Interviewer: An arginine on a loop stands out in this otherwise helical site on photosystem I assembly protein Ycf3, from Thermosynechococcus vestitus. The binder is a nanobody.

The target sequence: MPRSQRNDNFIDKTFTVMADLILKVLPTSSQSKTAFAYYRDGMSAQADGEYAEALENYQAALELEEDPTDRSYILYNIGLIHASNGEHEKALEYYHQALELNPRMPQALNNIAVIYHYLGTQAEEQQRLEEAEQFFDRAADYWKRAIQLAPNNYIEAQNWLKTTGRSNIDVYF

The starting nanobody: EVQLVESGGGLVQAGGSLRLSCAASGFAVSDYGIDWYRQAPGKQRVVVASIVFEWLILYSNSVKGRFTISRDNAKNTVYLQMNSLKPEDTAVYYCAARDKSNLIAGEPAYWGQGTQVTVSS

How should I read the comparisons?

Designer: Every structure and binding effect here is computed, not measured. Each design is built on and compared with the baseline, the best so far. Numbering runs sequentially along each chain, without an antibody scheme, and all substitutions are in the binder.

Interviewer: If we change Ile104 to Thr in CDR3, does the binder hold on any differently?

Designer: Not really; predicted binding is about the same, so Ile stays. Ile lies against the target's Gln122, Ala123 and Phe135, while the smaller, polar Thr meets Tyr118 and Gln122. A new salt bridge from binder Arg98 to target Glu131 may offset the lost nonpolar contact.

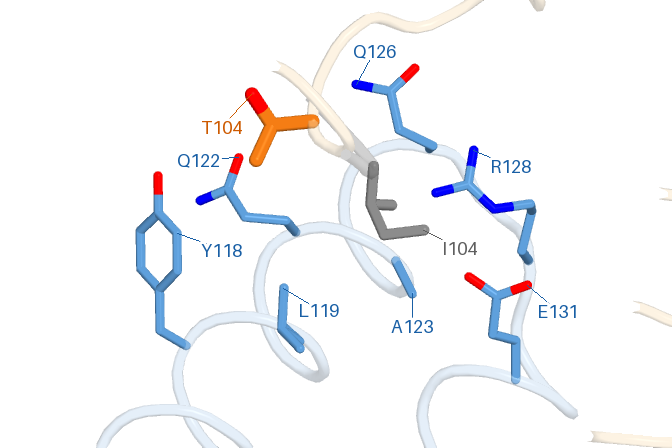
Ile104 to Thr, with the old side chain gray, the new one orange, and target residues including Tyr118, Gln122 and Ala123 blue. Only one of the repeated predictions is pictured each time, with dashes for its possible hydrogen bonds; the text counts only contacts that most of the models share.

Interviewer: Should I expect Ile104 to Val to boost binding?

Designer: No, expect a decline. Val touches the target's Leu119 and Phe135 but gives up Gln122 and Ala123. Although binder Ala105 picks those up, the shorter side chain probably fills this patch less well.

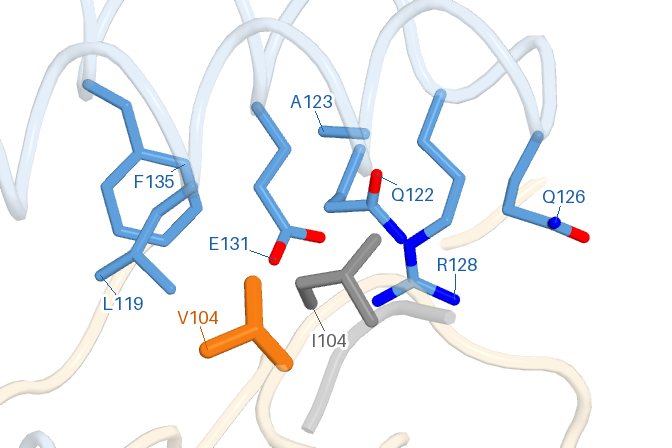
Ile104 to Val beside target Leu119, Gln122, Ala123 and Phe135.

Interviewer: Does pairing Gly33 to Ala in CDR1 with Lys100 to Arg in CDR3 make the binder stick better?

Designer: Yes, predicted binding improves greatly, and both enter the baseline. Position 33 has no steady target contact before or after. At 100, the salt bridge moves from target Glu89 to Glu93, while binder Asn61 gains a hydrogen bond to target Glu130. Arg may suit this acidic stretch and Ala may steady its loop, but neither can be credited alone.

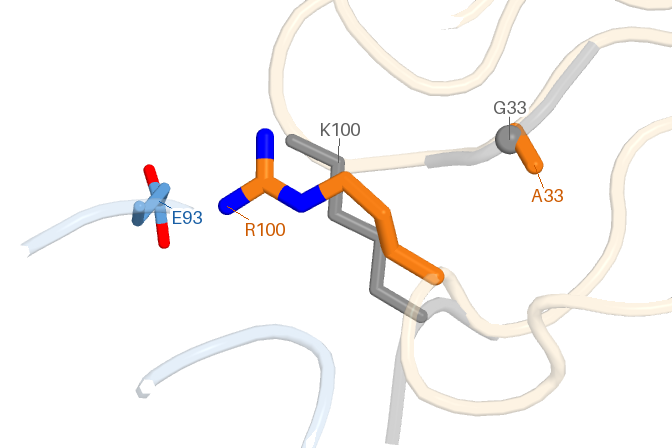
Lys100 to Arg and Gly33 to Ala, with target Glu93 and the old binder laid onto the new pose.

Interviewer: Would Phe53 to Ser in CDR2 leave binding any different?

Designer: No, it is modelled as essentially unchanged, and Phe stays. The ring rests against target Glu89 and Glu93, whereas Ser has no lasting partner. New contacts from binder Trp55, Leu56 and Leu58 may compensate.

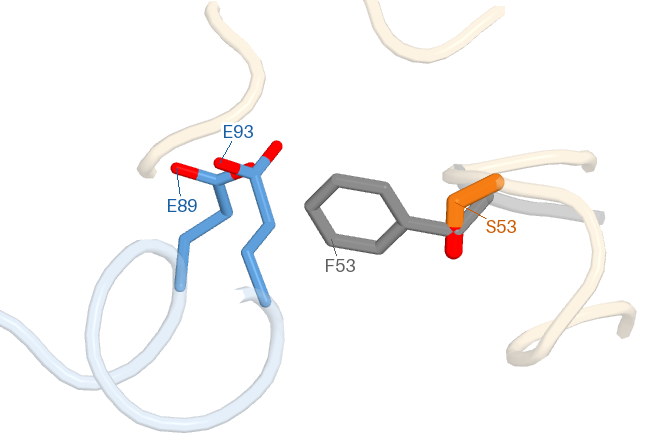
Phe53 to Ser near target Glu89 and Glu93.

Interviewer: If we change Ser101 to Arg in CDR3, does the hold change?

Designer: Yes, it is predicted to hold slightly better, and Arg101 joins the baseline. Both residues only graze target Glu89, so contacts don't explain the gain. Extra positive charge near an acidic surface may help.

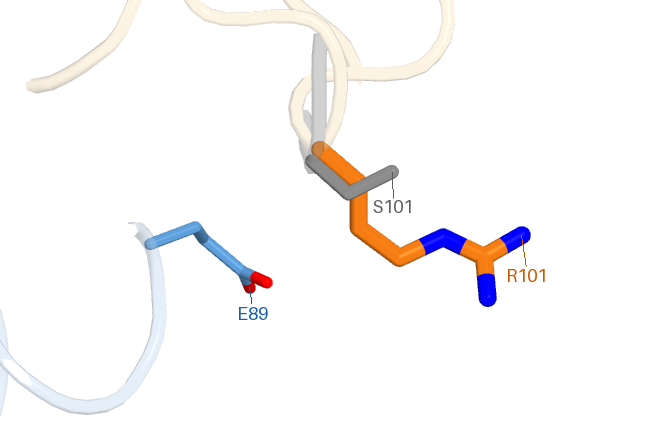
Ser101 to Arg near target Glu89.

Interviewer: Should I expect a boost from Glu54 to Lys in CDR2?

Designer: No, expect weaker binding, so Glu stays. Glu has no steady target contact in this baseline, while Lys forms a salt bridge with target Glu100. That looks helpful, and the contacts leave the decline unexplained.

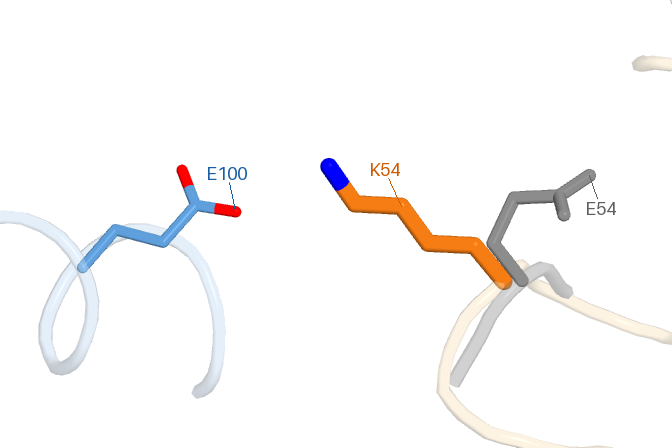
Glu54 to Lys near target Glu100.

Interviewer: In your view, does Trp55 to Leu in CDR2 make the binder stick better?

Designer: No, it makes predicted binding far worse. Trp spreads across the target's Leu92, Glu93 and His96. Leu keeps the backbone hydrogen bond to target Arg138 but reaches only His96 on that helix, suggesting that the broad ring's coverage matters.

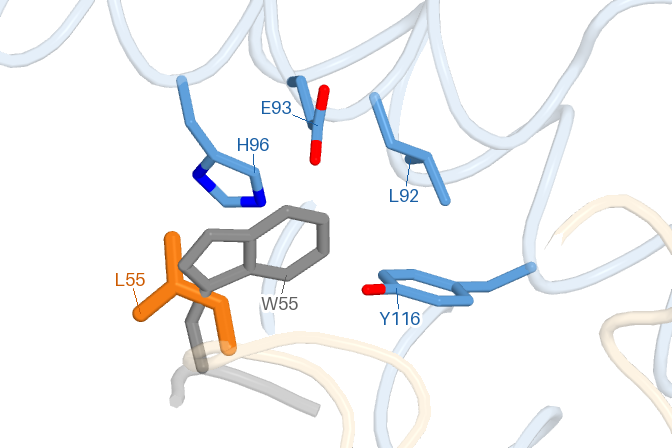
Trp55 to Leu beside target Leu92, Glu93 and His96.

Interviewer: Would Tyr59 to Leu in CDR2 bind any differently from the baseline?

Designer: No, essentially no differently in the prediction, and Tyr stays. Either residue bonds to target Gln134 through its backbone, which probably explains why the side chain can change.

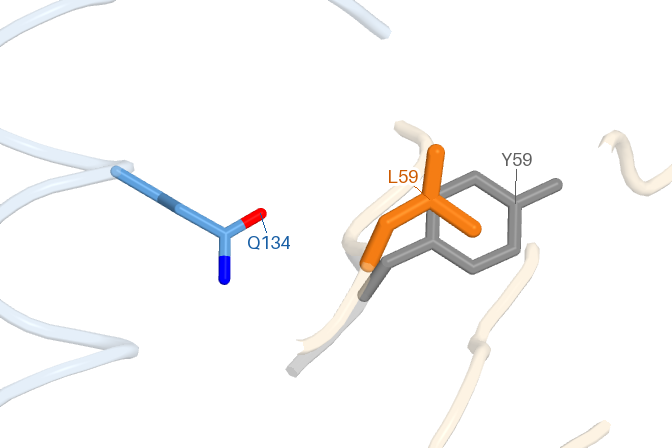
Tyr59 to Leu beside target Gln134.

Interviewer: If we change its neighbour Leu58 to Phe, does the binder hold on differently?

Designer: Yes, the computed hold is slightly better, and Phe58 enters the baseline. Leu contacts target Gln134 and Phe135, while Phe lies along Glu130, Glu131 and Gln134. Its flat ring may fit well against the carbon portions of those polar side chains.

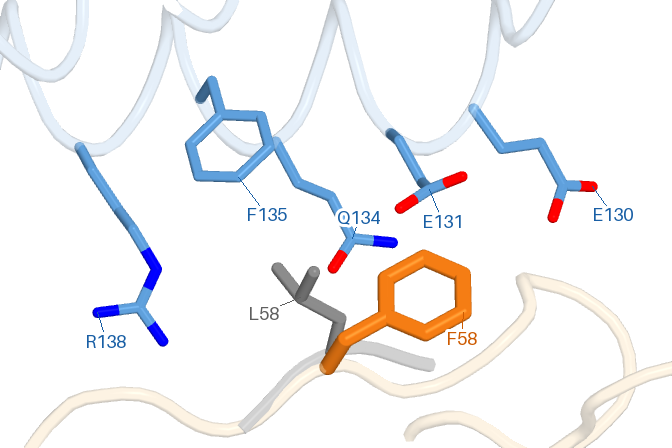
Leu58 to Phe beside target Glu130, Glu131, Gln134 and Phe135.

Interviewer: Should Leu103 to Ile in CDR3 boost binding?

Designer: No, expect no change, so Leu stays. Ile keeps Leu's contacts with target His88, Glu89 and Leu119 and adds Phe135. A nonpolar side chain of the same size seems to serve equally well.

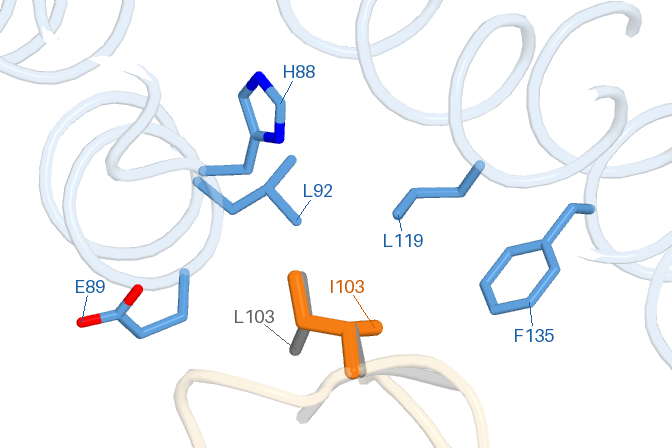
Leu103 to Ile among target His88, Glu89, Leu119 and Phe135.

Interviewer: Does combining Phe53 to Ser with Ile104 to Val make it stick better?

Designer: No, predicted binding gets worse. Ser keeps target Glu89 but loses Glu93, and Val loses target Gln122 and Phe135 while gaining Glu131. Binder Trp55 and Leu56 also let go of target Arg138. The earlier single substitutions point toward Val, though they come from different baselines.

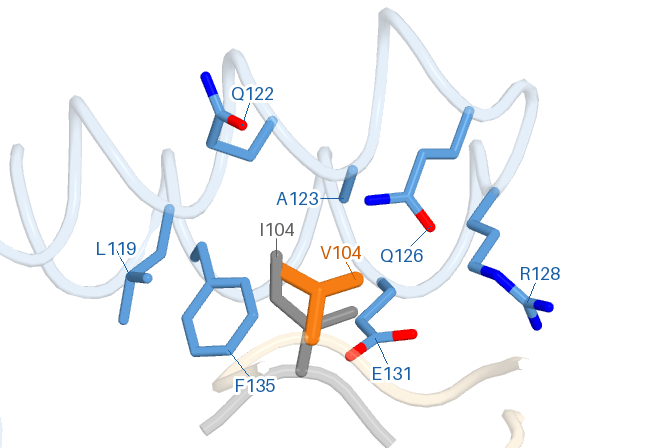
Ile104 to Val among target Leu119, Gln122, Ala123, Glu131 and Phe135.

Interviewer: Would Trp55 to His change how it binds?

Designer: Yes, it is modelled to bind more weakly. His retains target His96 and adds hydrogen bonds to target Glu100 and, through its backbone, Tyr116. These apparently cannot replace the larger ring's contact with target Leu92 and Glu93.

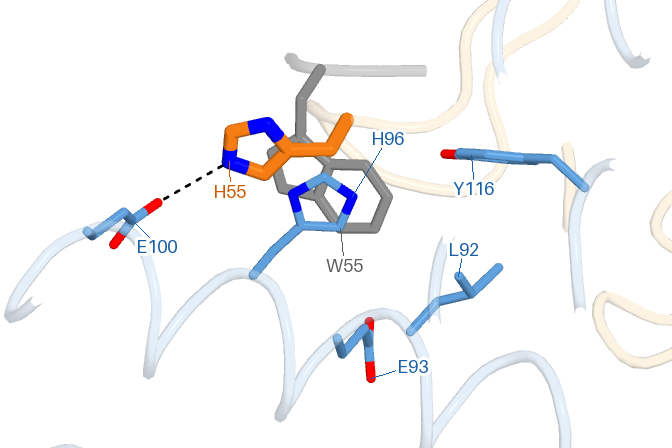
Trp55 to His near target Leu92, Glu93, His96, Glu100 and Tyr116.

Interviewer: And if we change Trp55 to Gln, is the hold any different?

Designer: Yes, it is predicted to loosen. Gln also keeps target His96 and bonds to Glu100 while losing Leu92 and Glu93. That polar bond may be why His and Gln cost less than Leu, but Trp remains in the baseline.

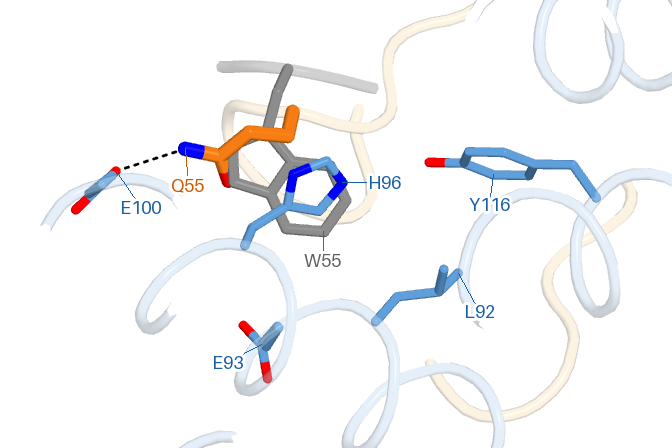
Trp55 to Gln near target Leu92, Glu93, His96 and Glu100.

Interviewer: Should I expect a boost from Phe53 to Lys together with Leu103 to Ile?

Designer: No, expect a large decline. Lys trades Phe's contact with target Glu89 and Glu93 for a salt bridge to Glu93, and Ile again adds target Phe135. Binder Asn61 loses a hydrogen bond to target Glu130. Since Ile alone is neutral on this baseline, Lys, or its pairing with Ile, is the likely cause.

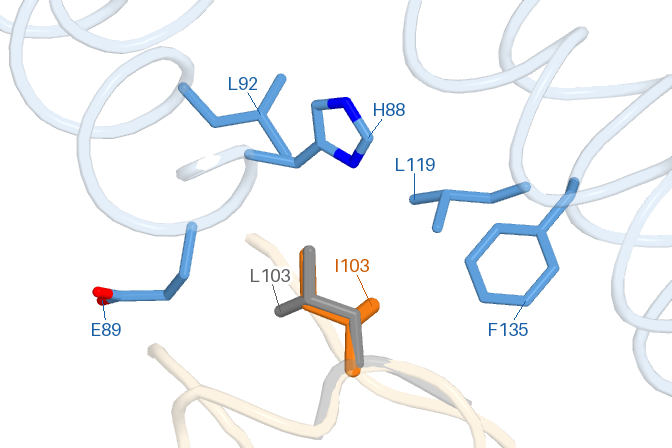
Leu103 to Ile beside target His88, Glu89, Leu119 and Phe135.

Interviewer: Does Leu103 to Thr make the binder stick better?

Designer: No, predicted binding is far worse. Leu sits against target His88, Glu89 and Leu119, but the Thr design cannot be placed reliably, so its contacts are unknown. Thr may be too small and polar for a spot that accepts Leu or Ile.

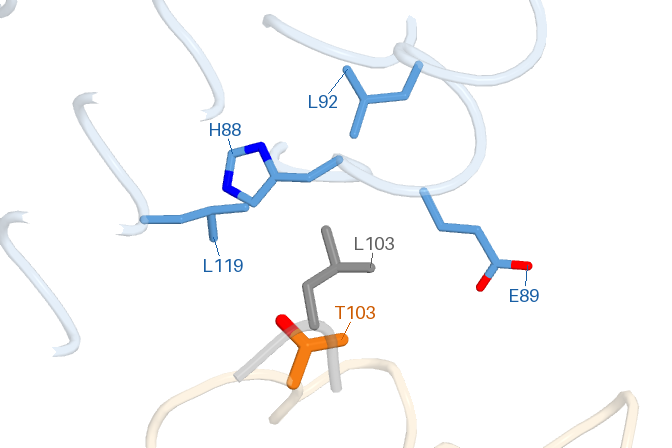
Leu103 to Thr with target His88, Glu89, Leu92 and Leu119.

Interviewer: Would Ala105 to Ser in CDR3 leave binding any different?

Designer: Yes, it is predicted to be far weaker. Ser keeps Ala's backbone hydrogen bonds to target Arg128 and Glu131 and adds a side-chain bond to Glu131. Meanwhile, binder Phe58 shifts from target Glu131 to Phe135, and binder Ile104 loses target Leu119. The hydroxyl may disturb a close fit, though the contacts hardly explain so large a drop.

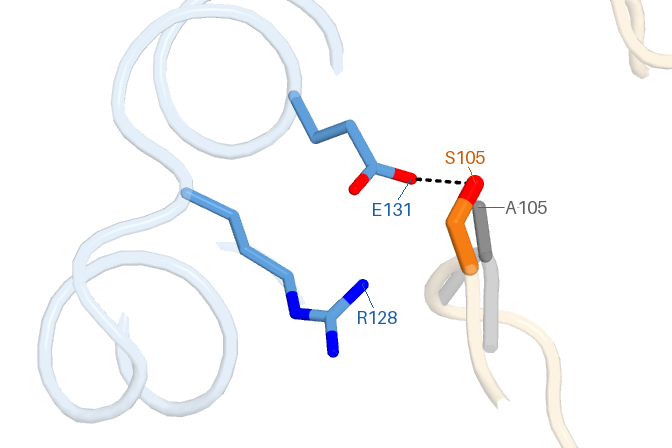
Ala105 to Ser beside target Arg128 and Glu131.

Interviewer: Which design comes out best overall?

Designer: The one carrying Gly33 to Ala, Leu58 to Phe, Lys100 to Arg and Ser101 to Arg. It is predicted to bind far better than the start, with a confidently modelled interface.

Its sequence: EVQLVESGGGLVQAGGSLRLSCAASGFAVSDYAIDWYRQAPGKQRVVVASIVFEWLIFYSNSVKGRFTISRDNAKNTVYLQMNSLKPEDTAVYYCAARDRRNLIAGEPAYWGQGTQVTVSS

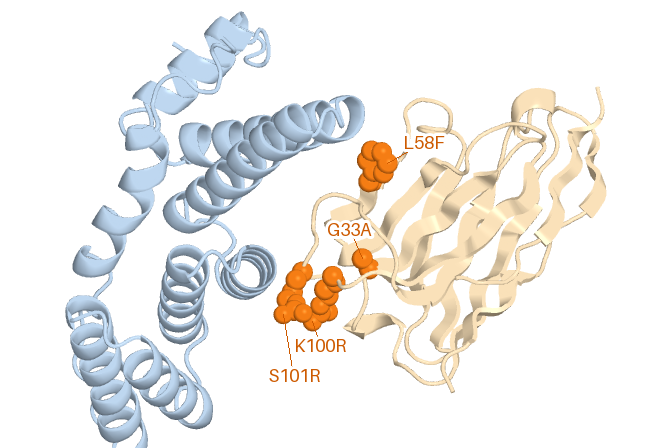
The final complex, with the target pale blue, the binder pale orange and side chains that differ from the start as orange spheres.

Interviewer: What does this target want from a binder?

Designer: The predictions favor broad nonpolar contact with its helices, carried by CDR2 and CDR3. In CDR2, that means Trp55 across target Leu92, Glu93 and His96, with a slight preference for Phe at 58. In CDR3, it means Leu or Ile at 103, Ile rather than Val at 104 beside target Phe135, and Ala rather than Ser at 105.

They also favor Arg100 together with Ala33, and mildly Arg101, with both arginines near the target's acidic patch. In the final model, Arg100 pairs with target Glu89. Backbone hydrogen bonds from binder positions 55, 57, 59, 61 and 105 support the interface, while Ser53, Leu59 and Thr104 are each tolerated singly on their own baselines.

The predictions argue against shrinking Trp55, putting Thr at 103, or adding Lys at 54 and probably 53. On this surface, a new salt bridge or hydrogen bond is no guarantee of stronger predicted binding.